# Shaping a minibinder to a proline-rich patch on a diphosphokinase

A proline, the second of an adjacent pair in a surface loop, sits at the center of this binding site, with leucines to one side and a valine to the other. The target is 2-amino-4-hydroxy-6-hydroxymethyldihydropteridine diphosphokinase from Chromatiaceae, and the binder is a helical protein of 65 residues. All structures and binding outcomes here are computed predictions, not experimental measurements.

Target sequence: MKDYYIGLGCNLNPARGTRAMLEALLDLAPEIGISRIVATAPVGVVTDALYYNAVVRLRSPEEPATLKTRLIAIETRLGRNRDRCGRACPELPADLDILCCLTPGAHPVLADLPPEPFFQPLILELWAALGLRLPCSPLPVATGIPLLVHGQCCGLQTVFAFHVPACRAVGAARWLSG

Starting binder: MSEKRLTYKEFKEKINEMRPVVEKEFPILYSLFKNSSLSDDEEVSEDDVRYFYKVYRYYLKYYAR

Predicted starting complex, target first:
């Protein structure tokens, strides 16, 4: 088992895109940690296209390469076309990036911190909510944006244990305990 | 993979290249510089260098041009 930290980004219908990514991640694991969902400005452009960003902790036994393949499949299903846009695509309907991977119960070190300024405050707050020792001082976090996922609210505050409601998950036949 | 070692003098020079962006956008990295007690000839720790290069590569990609 590994604790994966996945960065989410979307600037095309960002509320819908973010919800769809979270729903897809819940198909991979019945319980995830979710940071605040924040709006961020694009780096290096004056455009009015805002991103929503979030960080998810997802527990999985899979190796990083296998999980990466699944995340790419989700991005493709949600409309990302890497072949058309090249490296400077202005529209990002779904971005799911593995930021780091921890052994369960391990405390992060500074090298686990992603370089992106918009992910750093979110992952630090999520690590703190999970009871992990932080590798540095926490950073201020922007106001969270509320989002409904399977009828449950997230995004306003960090939620370290977000899961599918038991009535929806009965057919999933997994370890859910209502 | 080991990153190339840096003296504190070299680290300061690279941080200065990143100004004013580093002060505003990369506060964790900037705090390593500001809180250091190293002399110019001392080497920056391997862990700090590893984190520095992670941020520096991101800076070069999105901020330097």
């Amino acid at each position: 088992m590994k604790d994966y930290y996945i960065g989410l980004g979307c600037n095309l219908n960002p509320a819908r895109g973010t919800r769809a990514m979270l729903e897809a991640l819940l198909d991979l694991a019945p319980e995830i940690g979710i940071s605040r969902i924040v709006a961020t400005a694009p780096v290096g452009v004056v455009t009015d296209a805002l991103y929503y960003n979030a960080v998810v902790r997802l527990r999985s036994p899979e190796e990083p390469a296998t999980l990466k393949t699944r995340l790419i499949a989700i991005e493709t299903r949600l409309g990302r076309n890497r072949d058309r846009c090249g490296r400077a695509c202005p529209e990002l309907p779904a971005d799911l990036d593995i930021l780091c991977c921890l052994t369960p119960g391990a405390h992060p070190v500074l090298a686990d911190l992603p370089p992106e300024p918009f992910f750093q405050p979110l992952i630090l707050e999520l690590w703190a909510a999970l009871g992990l020792r932080l590798p540095c001082s926490p950073l201020p976090v922007a106001t969270g944006i509320p989002l409904l996922v399977h009828g449950q609210c997230c995004g306003l505050q960090t939620v370290f244990a977000f899961h599918v409601p038991a009535c929806r998950a009965v057919g999933a036949a997994r370890w859910l305990s209502g | 993979m080991s990153e190339k070692r840096l003296t504190y003098k070299e680290f300061k020079e690279k941080i200065n290249e990143m100004r004013p962006v580093v002060e505003k956008e990369f506060p964790i990295l900037y705090s390593l510089f500001k809180n250091s007690s190293l002399s110019d000839d001392e080497e920056v720790s391997e862990d700090d260098v590893r984190y520095f290069y992670k941020v520096y590569r991101y800076y070069l990609k999105y901020y330097a041009r």

That central proline is target P115. Helix 4 of the binder runs across it, presenting Y51, K54, V55 and Y58, and ends with Y62 and Y63 against target V43. Binder F26 meets target P117, while I28 and L32 in helix 3 lie among the target's leucines. Every swap is in the binder, and each variant is compared with the template, meaning the best design up to that point.

## The proline loop and its neighbors

With K54->R and Y58->A, the variant is predicted to bind far worse. In the template, K54 hydrogen-bonds to the backbone of target A111 and L113 and leans on P115, while the Y58 ring covers target P115, E116 and P117. The variant has no reliable placement. Arginine keeps the charge but changes the bonding geometry, and alanine removes the ring, so either could be responsible.

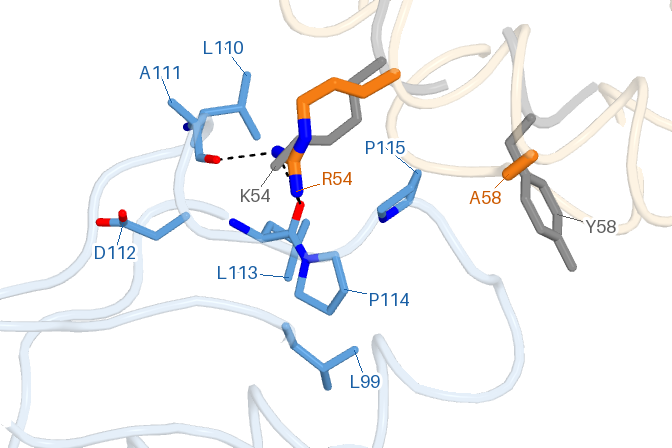
K54->R and Y58->A near target A111, L113 and P115, with old side chains gray, new ones orange and target residues blue. Here and below, any dashes link polar atoms that lie close in one sampled model; the text counts only contacts that most of the models share.

The pair Y51->Q and Y62->E is predicted to be tolerated, with about the same result as the template, which stays. Glutamine still lies against target L110 and L113 but lacks the tyrosine's hydrogen bond to target Q120. E62 only grazes target V43, where Y62 rested firmly. Neither that bond nor that ring appears essential.

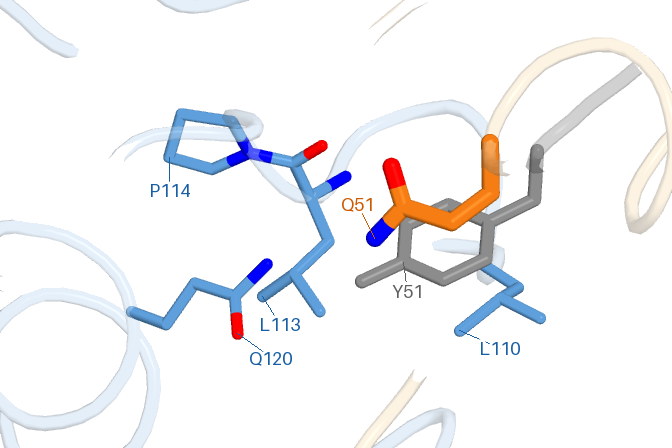
Y51->Q beside target L110, L113 and Q120.

Combining P27->D with Y51->V has a strongly negative predicted effect. No dependable complex emerges. Valine is short and branched, and may fail to reach target L110 and L113 as tyrosine does. However, aspartate also replaces a rigid helix 3 proline with a charge close to target L139, which P27 brushes.

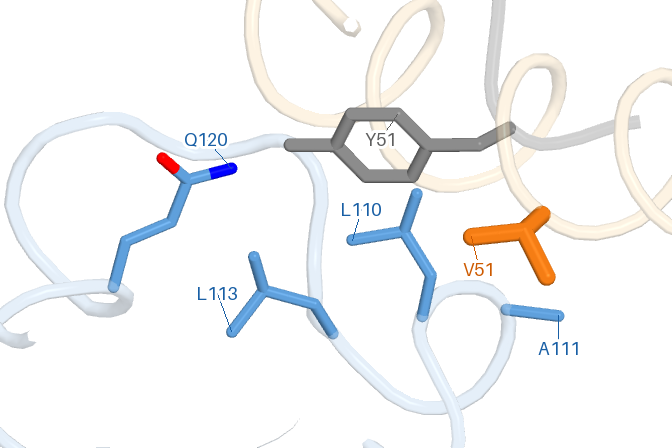
Y51->V, overlaid on the template's pose, with target L110, L113 and Q120.

Y58->F with Y63->M leaves predicted binding essentially unchanged, and neither is kept. Phenylalanine preserves the contacts with target P115, E116 and P117 and also reaches V43, which M63 touches more lightly than Y63 did. Aromatic faces sit well against proline rings, so the ring at 58 probably matters more than its hydroxyl.

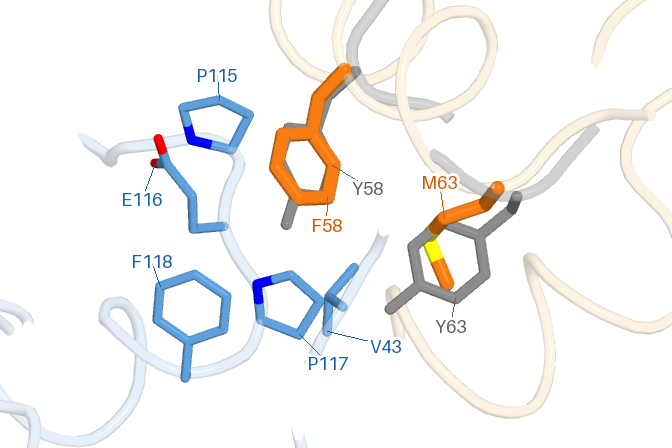
Y58->F and Y63->M with target V43, P115, E116 and P117.

The variant carrying F26->W, I28->L, Y51->S and K54->M is predicted to bind much worse. Its position on the target is uncertain. Methionine cannot donate lysine's hydrogen bonds to the target backbone, and serine offers little surface to target L110 and L113. The other swaps reshape side chains that meet target P117 and L139, so the blame cannot be assigned.

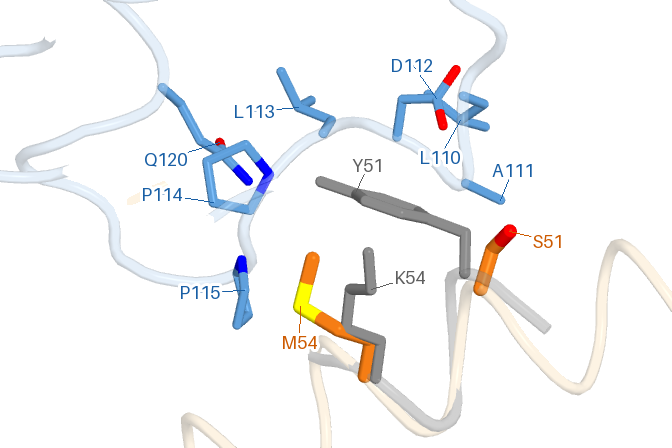
Y51->S and K54->M, superimposed on the template's pose, near target L110, A111, L113 and P115.

## Around target L110 and L113

After K24->R and D48->V, the modelled interface improves, and this variant becomes the template. Position 24, in helix 2, makes no lasting target contact, and position 48, in helix 4, only skims target L110 before and after. The gains are elsewhere: binder D47 now contacts target V109 and hydrogen-bonds to the L110 backbone, and binder I28 reaches target Q120. Removing a charge beside D47 may help the helix settle, though neither swap is tested alone.

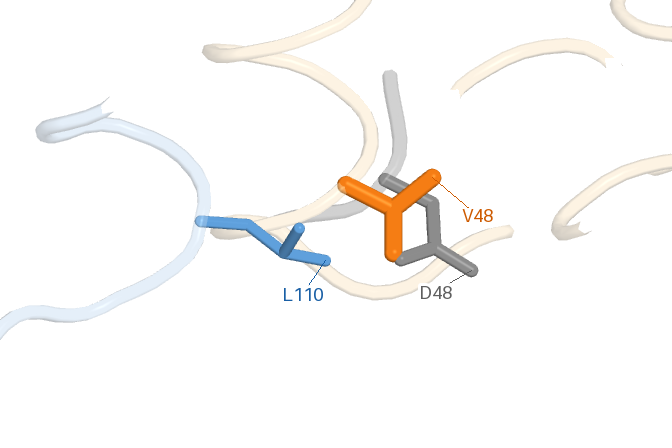
D48->V next to target L110.

Together, E25->W, F26->K, L32->F and Y51->L are predicted to be severely damaging. The binder finds no convincing orientation. Lysine replaces the ring against target P117, and tryptophan adds bulk where E25 only brushed that proline. Both L32 and Y51 rest on target L110, so resizing them together could also spoil the fit.

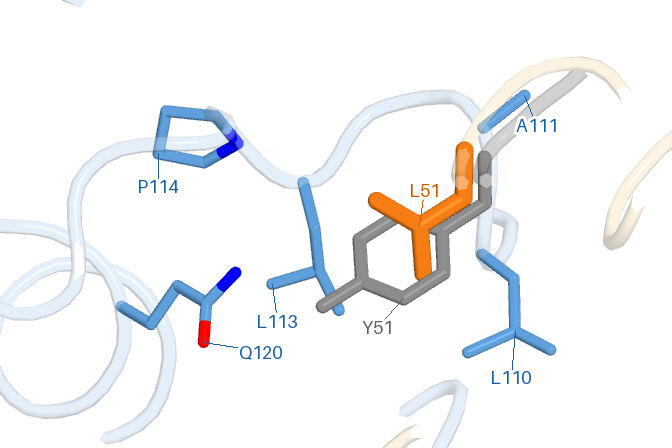
Y51->L among target L110, L113 and Q120.

The modelled interface deteriorates with I28->L and Y58->L. I28 nestles among target L113, Q120, C136 and L139, whereas leucine retains only C136. L58 holds target P115 and E116 but loses P117. Both replacements are hydrophobic, which suggests that shape matters at one or both positions.

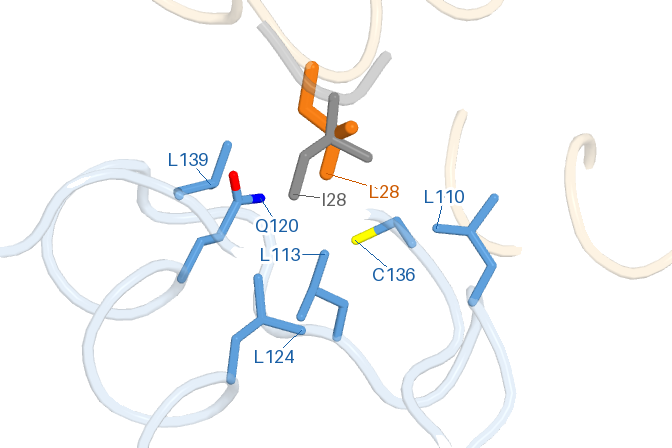
I28->L surrounded by target L113, Q120, C136 and L139.

F33->Y, S37->K, S39->K and Y51->F are jointly predicted to be advantageous, and all are carried into the new template. Position 33 in helix 3 and loop positions 37 and 39 have no persistent target contact either way. F51 keeps target L110 and L113 while giving up the hydrogen bond to Q120. A fully nonpolar ring plausibly suits these leucines, although the other swaps may contribute.

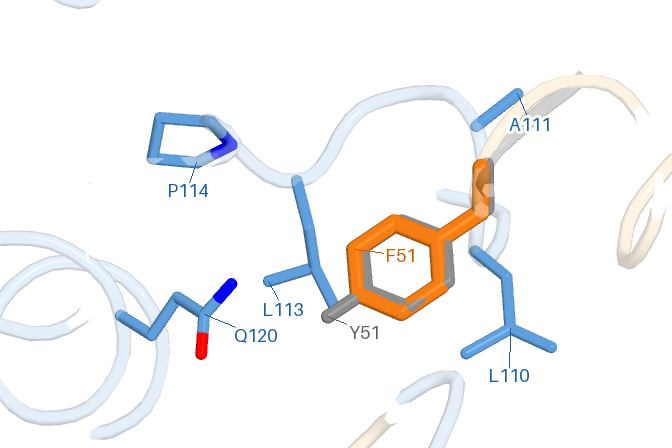
Y51->F against target L110 and L113, near Q120.

Pairing I15->V with F51->Y gives a design predicted to bind worse. Tyrosine restores the hydrogen bond to target Q120 and meets the same leucines, so that bond may not repay the cost of taking a hydroxyl out of water. Position 15, in helix 1, stays clear of the target, but a smaller side chain there could affect the binder's own fold.

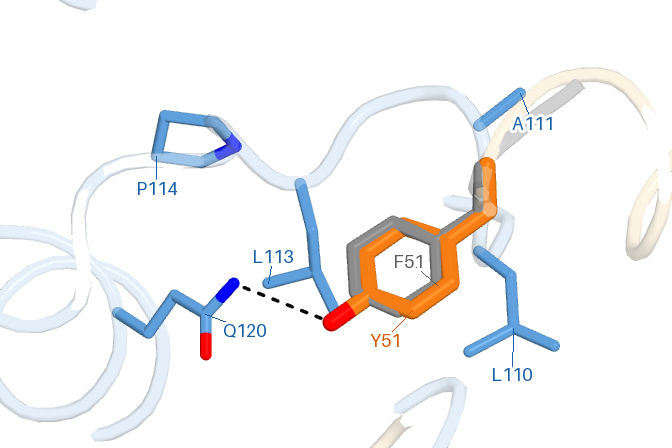
F51->Y with target L110, L113 and Q120.

## The outer surface and the V43 edge

The predicted effect of K14->H, R24->K, K39->E and V49->E is neutral, so the template stands. None of these positions holds a steady target contact before or after, which probably explains why even a charge reversal passes. The variant also undoes the earlier swap at 24, hinting that the arginine is dispensable.

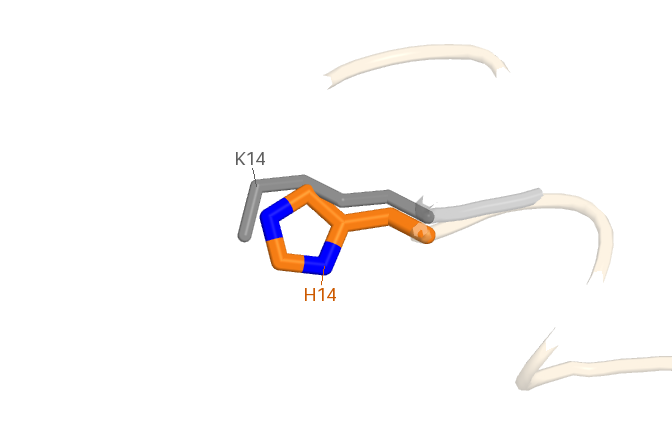
K14->H, with no target residue close enough to be drawn.

V48->M and Y62->L are predicted to bind about as well as the template and are not adopted. Methionine, like valine, only just reaches target L110. L62 takes over the tyrosine's contact with target V43, although binder Y63 loses its own. This edge seems to accept considerable variation.

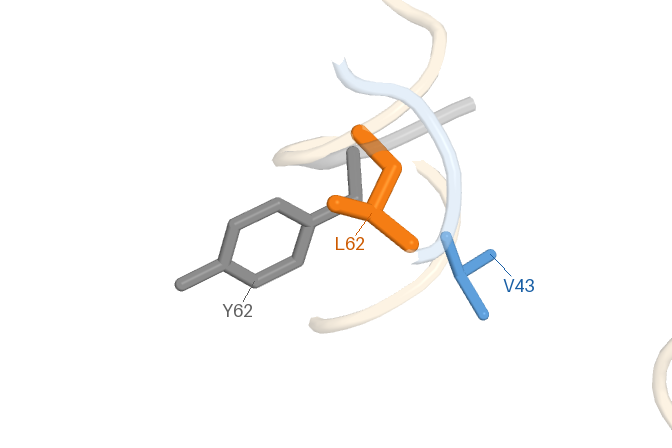
Y62->L beside target V43.

## Helix 4 along the target's loops

For K14->Y with F51->Y, the predicted effect is negative. Position 14 remains away from the target, and Y51 again bonds to target Q120. Binder V48 gains contact with target L110, while binder P27 loses target L139. Tyrosine at 51 has now fared worse alongside different remote swaps, which strengthens the case for phenylalanine without isolating it.

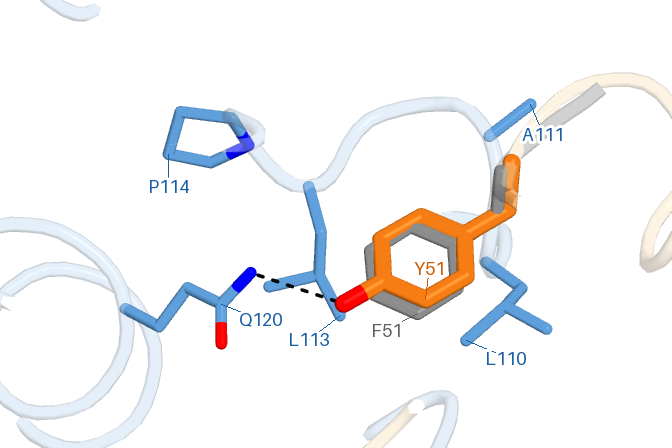
F51->Y near target L110, A111, L113 and Q120.

With I28->S, D47->W, K54->Y and Y63->I, the modelled interface deteriorates sharply. No trustworthy arrangement remains to inspect. In the template, D47 bonds to the backbone of target L110 and A111, and K54 to that of A111 and L113, and bulky rings are unlikely to reproduce either geometry. Serine also withdraws most of the side chain lying among target L113, C136 and L139, while isoleucine alters the V43 edge.

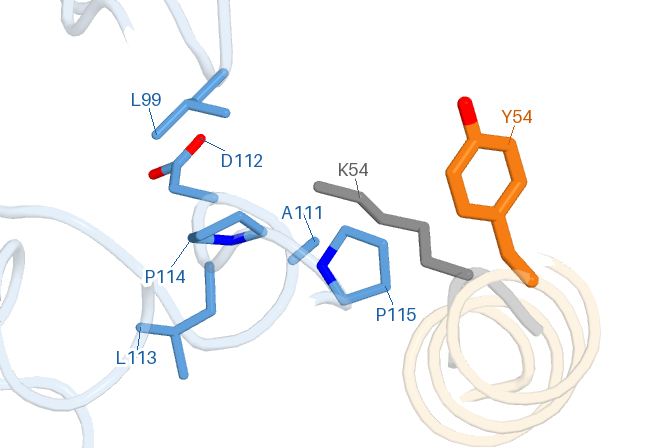
K54->Y, laid onto the template's pose, with target A111, L113 and P115.

The set F26->S, V48->K, Y58->D and Y62->E is predicted to bind far worse, and its placement is unresolved. The rings at 26 and 58 that meet target P117 both disappear, and aspartate would bring a negative charge near target E116. These are likelier causes than E62, which was tolerated earlier, though lysine near target L110 may also play a part.

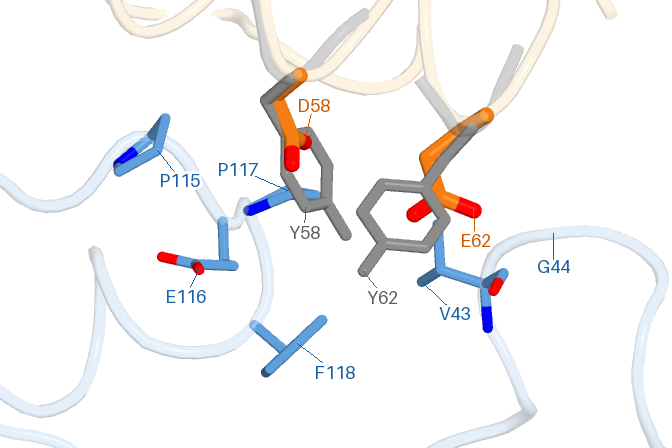
Y58->D and Y62->E near target V43, P115, E116 and P117.

F51->I plus Y58->W has a large negative predicted effect. Yet I51 still meets target L110 and L113, and W58 keeps target P115, E116 and P117 while adding V43 and F118. The contacts do not explain this result. Tryptophan may be too bulky, or the branched isoleucine may sit poorly in the helix, but touching more of the target clearly does not guarantee a better prediction.

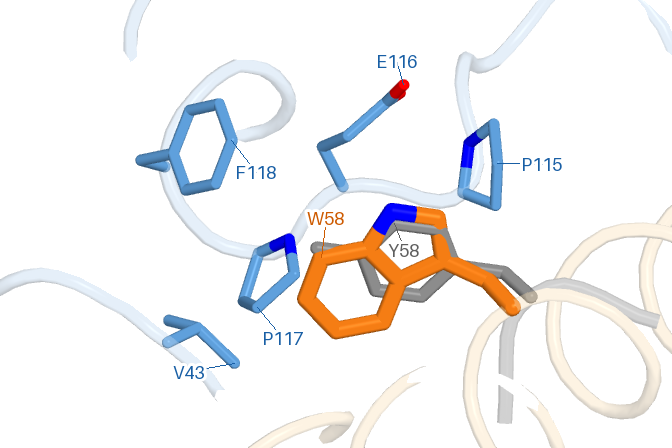
Y58->W with target V43, P115, E116, P117 and F118.

E25->G together with Y58->R is predicted to be damaging. Position 25 barely reaches target P117 in either form, though glycine could loosen helix 2. R58 retains target P115 and E116 but loses P117, as leucine did, and binder Y63 slips off target V43. Any attraction between arginine and E116 is apparently not enough to compensate.

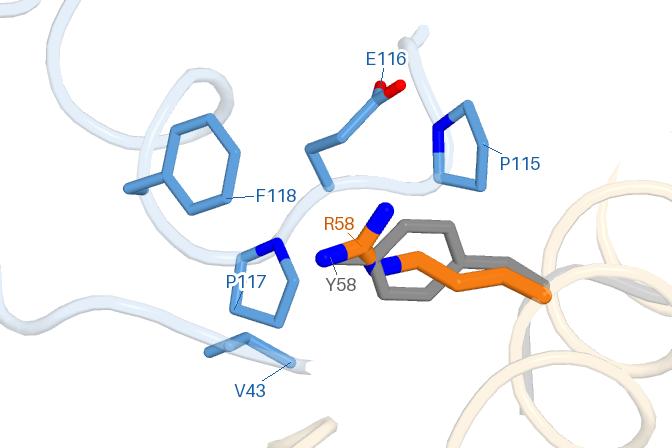
Y58->R alongside target P115, E116 and P117.

## The assembled interface

The best design overall carries K24->R, F33->Y, S37->K, S39->K, D48->V and Y51->F. It is predicted to bind far better than the starting binder, with a confidently modelled interface.

Final binder: MSEKRLTYKEFKEKINEMRPVVEREFPILYSLYKNSKLKDDEEVSEDVVRFFYKVYRYYLKYYAR

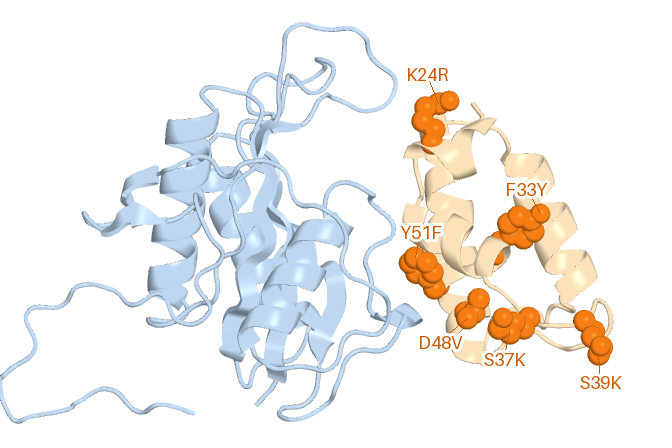
The whole final complex, with the target pale blue, the binder pale orange and side chains that differ from the start as orange spheres.

## What this target wants

The predictions favor nonpolar side chains fitted to the target's leucines and prolines, with polar groups aimed at its exposed backbone. At binder 51, phenylalanine against target L110 and L113 is preferred. Glutamine is tolerated in place of tyrosine, and the hydrogen bond to target Q120 appears unnecessary. At binder 58, tyrosine or phenylalanine spans target P115 to P117, whereas every variant with another residue there is predicted to bind worse.

The favored design also keeps binder I28 among target L113, Q120, C136 and L139, L32 against target L110, F26 against target P117 and V55 against target P115. Binder D47 and K54 supply the backbone hydrogen bonds, and the uncharged valine at 48 accompanies the better seating of D47. Positions 62 and 63 at the V43 edge allow more freedom, as do the outlying positions 14, 24, 39 and 49.

Because the swaps come in groups, individual effects remain inferences. On that footing, the predictions argue against stripping the rings from the proline loop, replacing D47 or K54, reshaping I28, or adding bulk or a hydroxyl simply to gain a contact.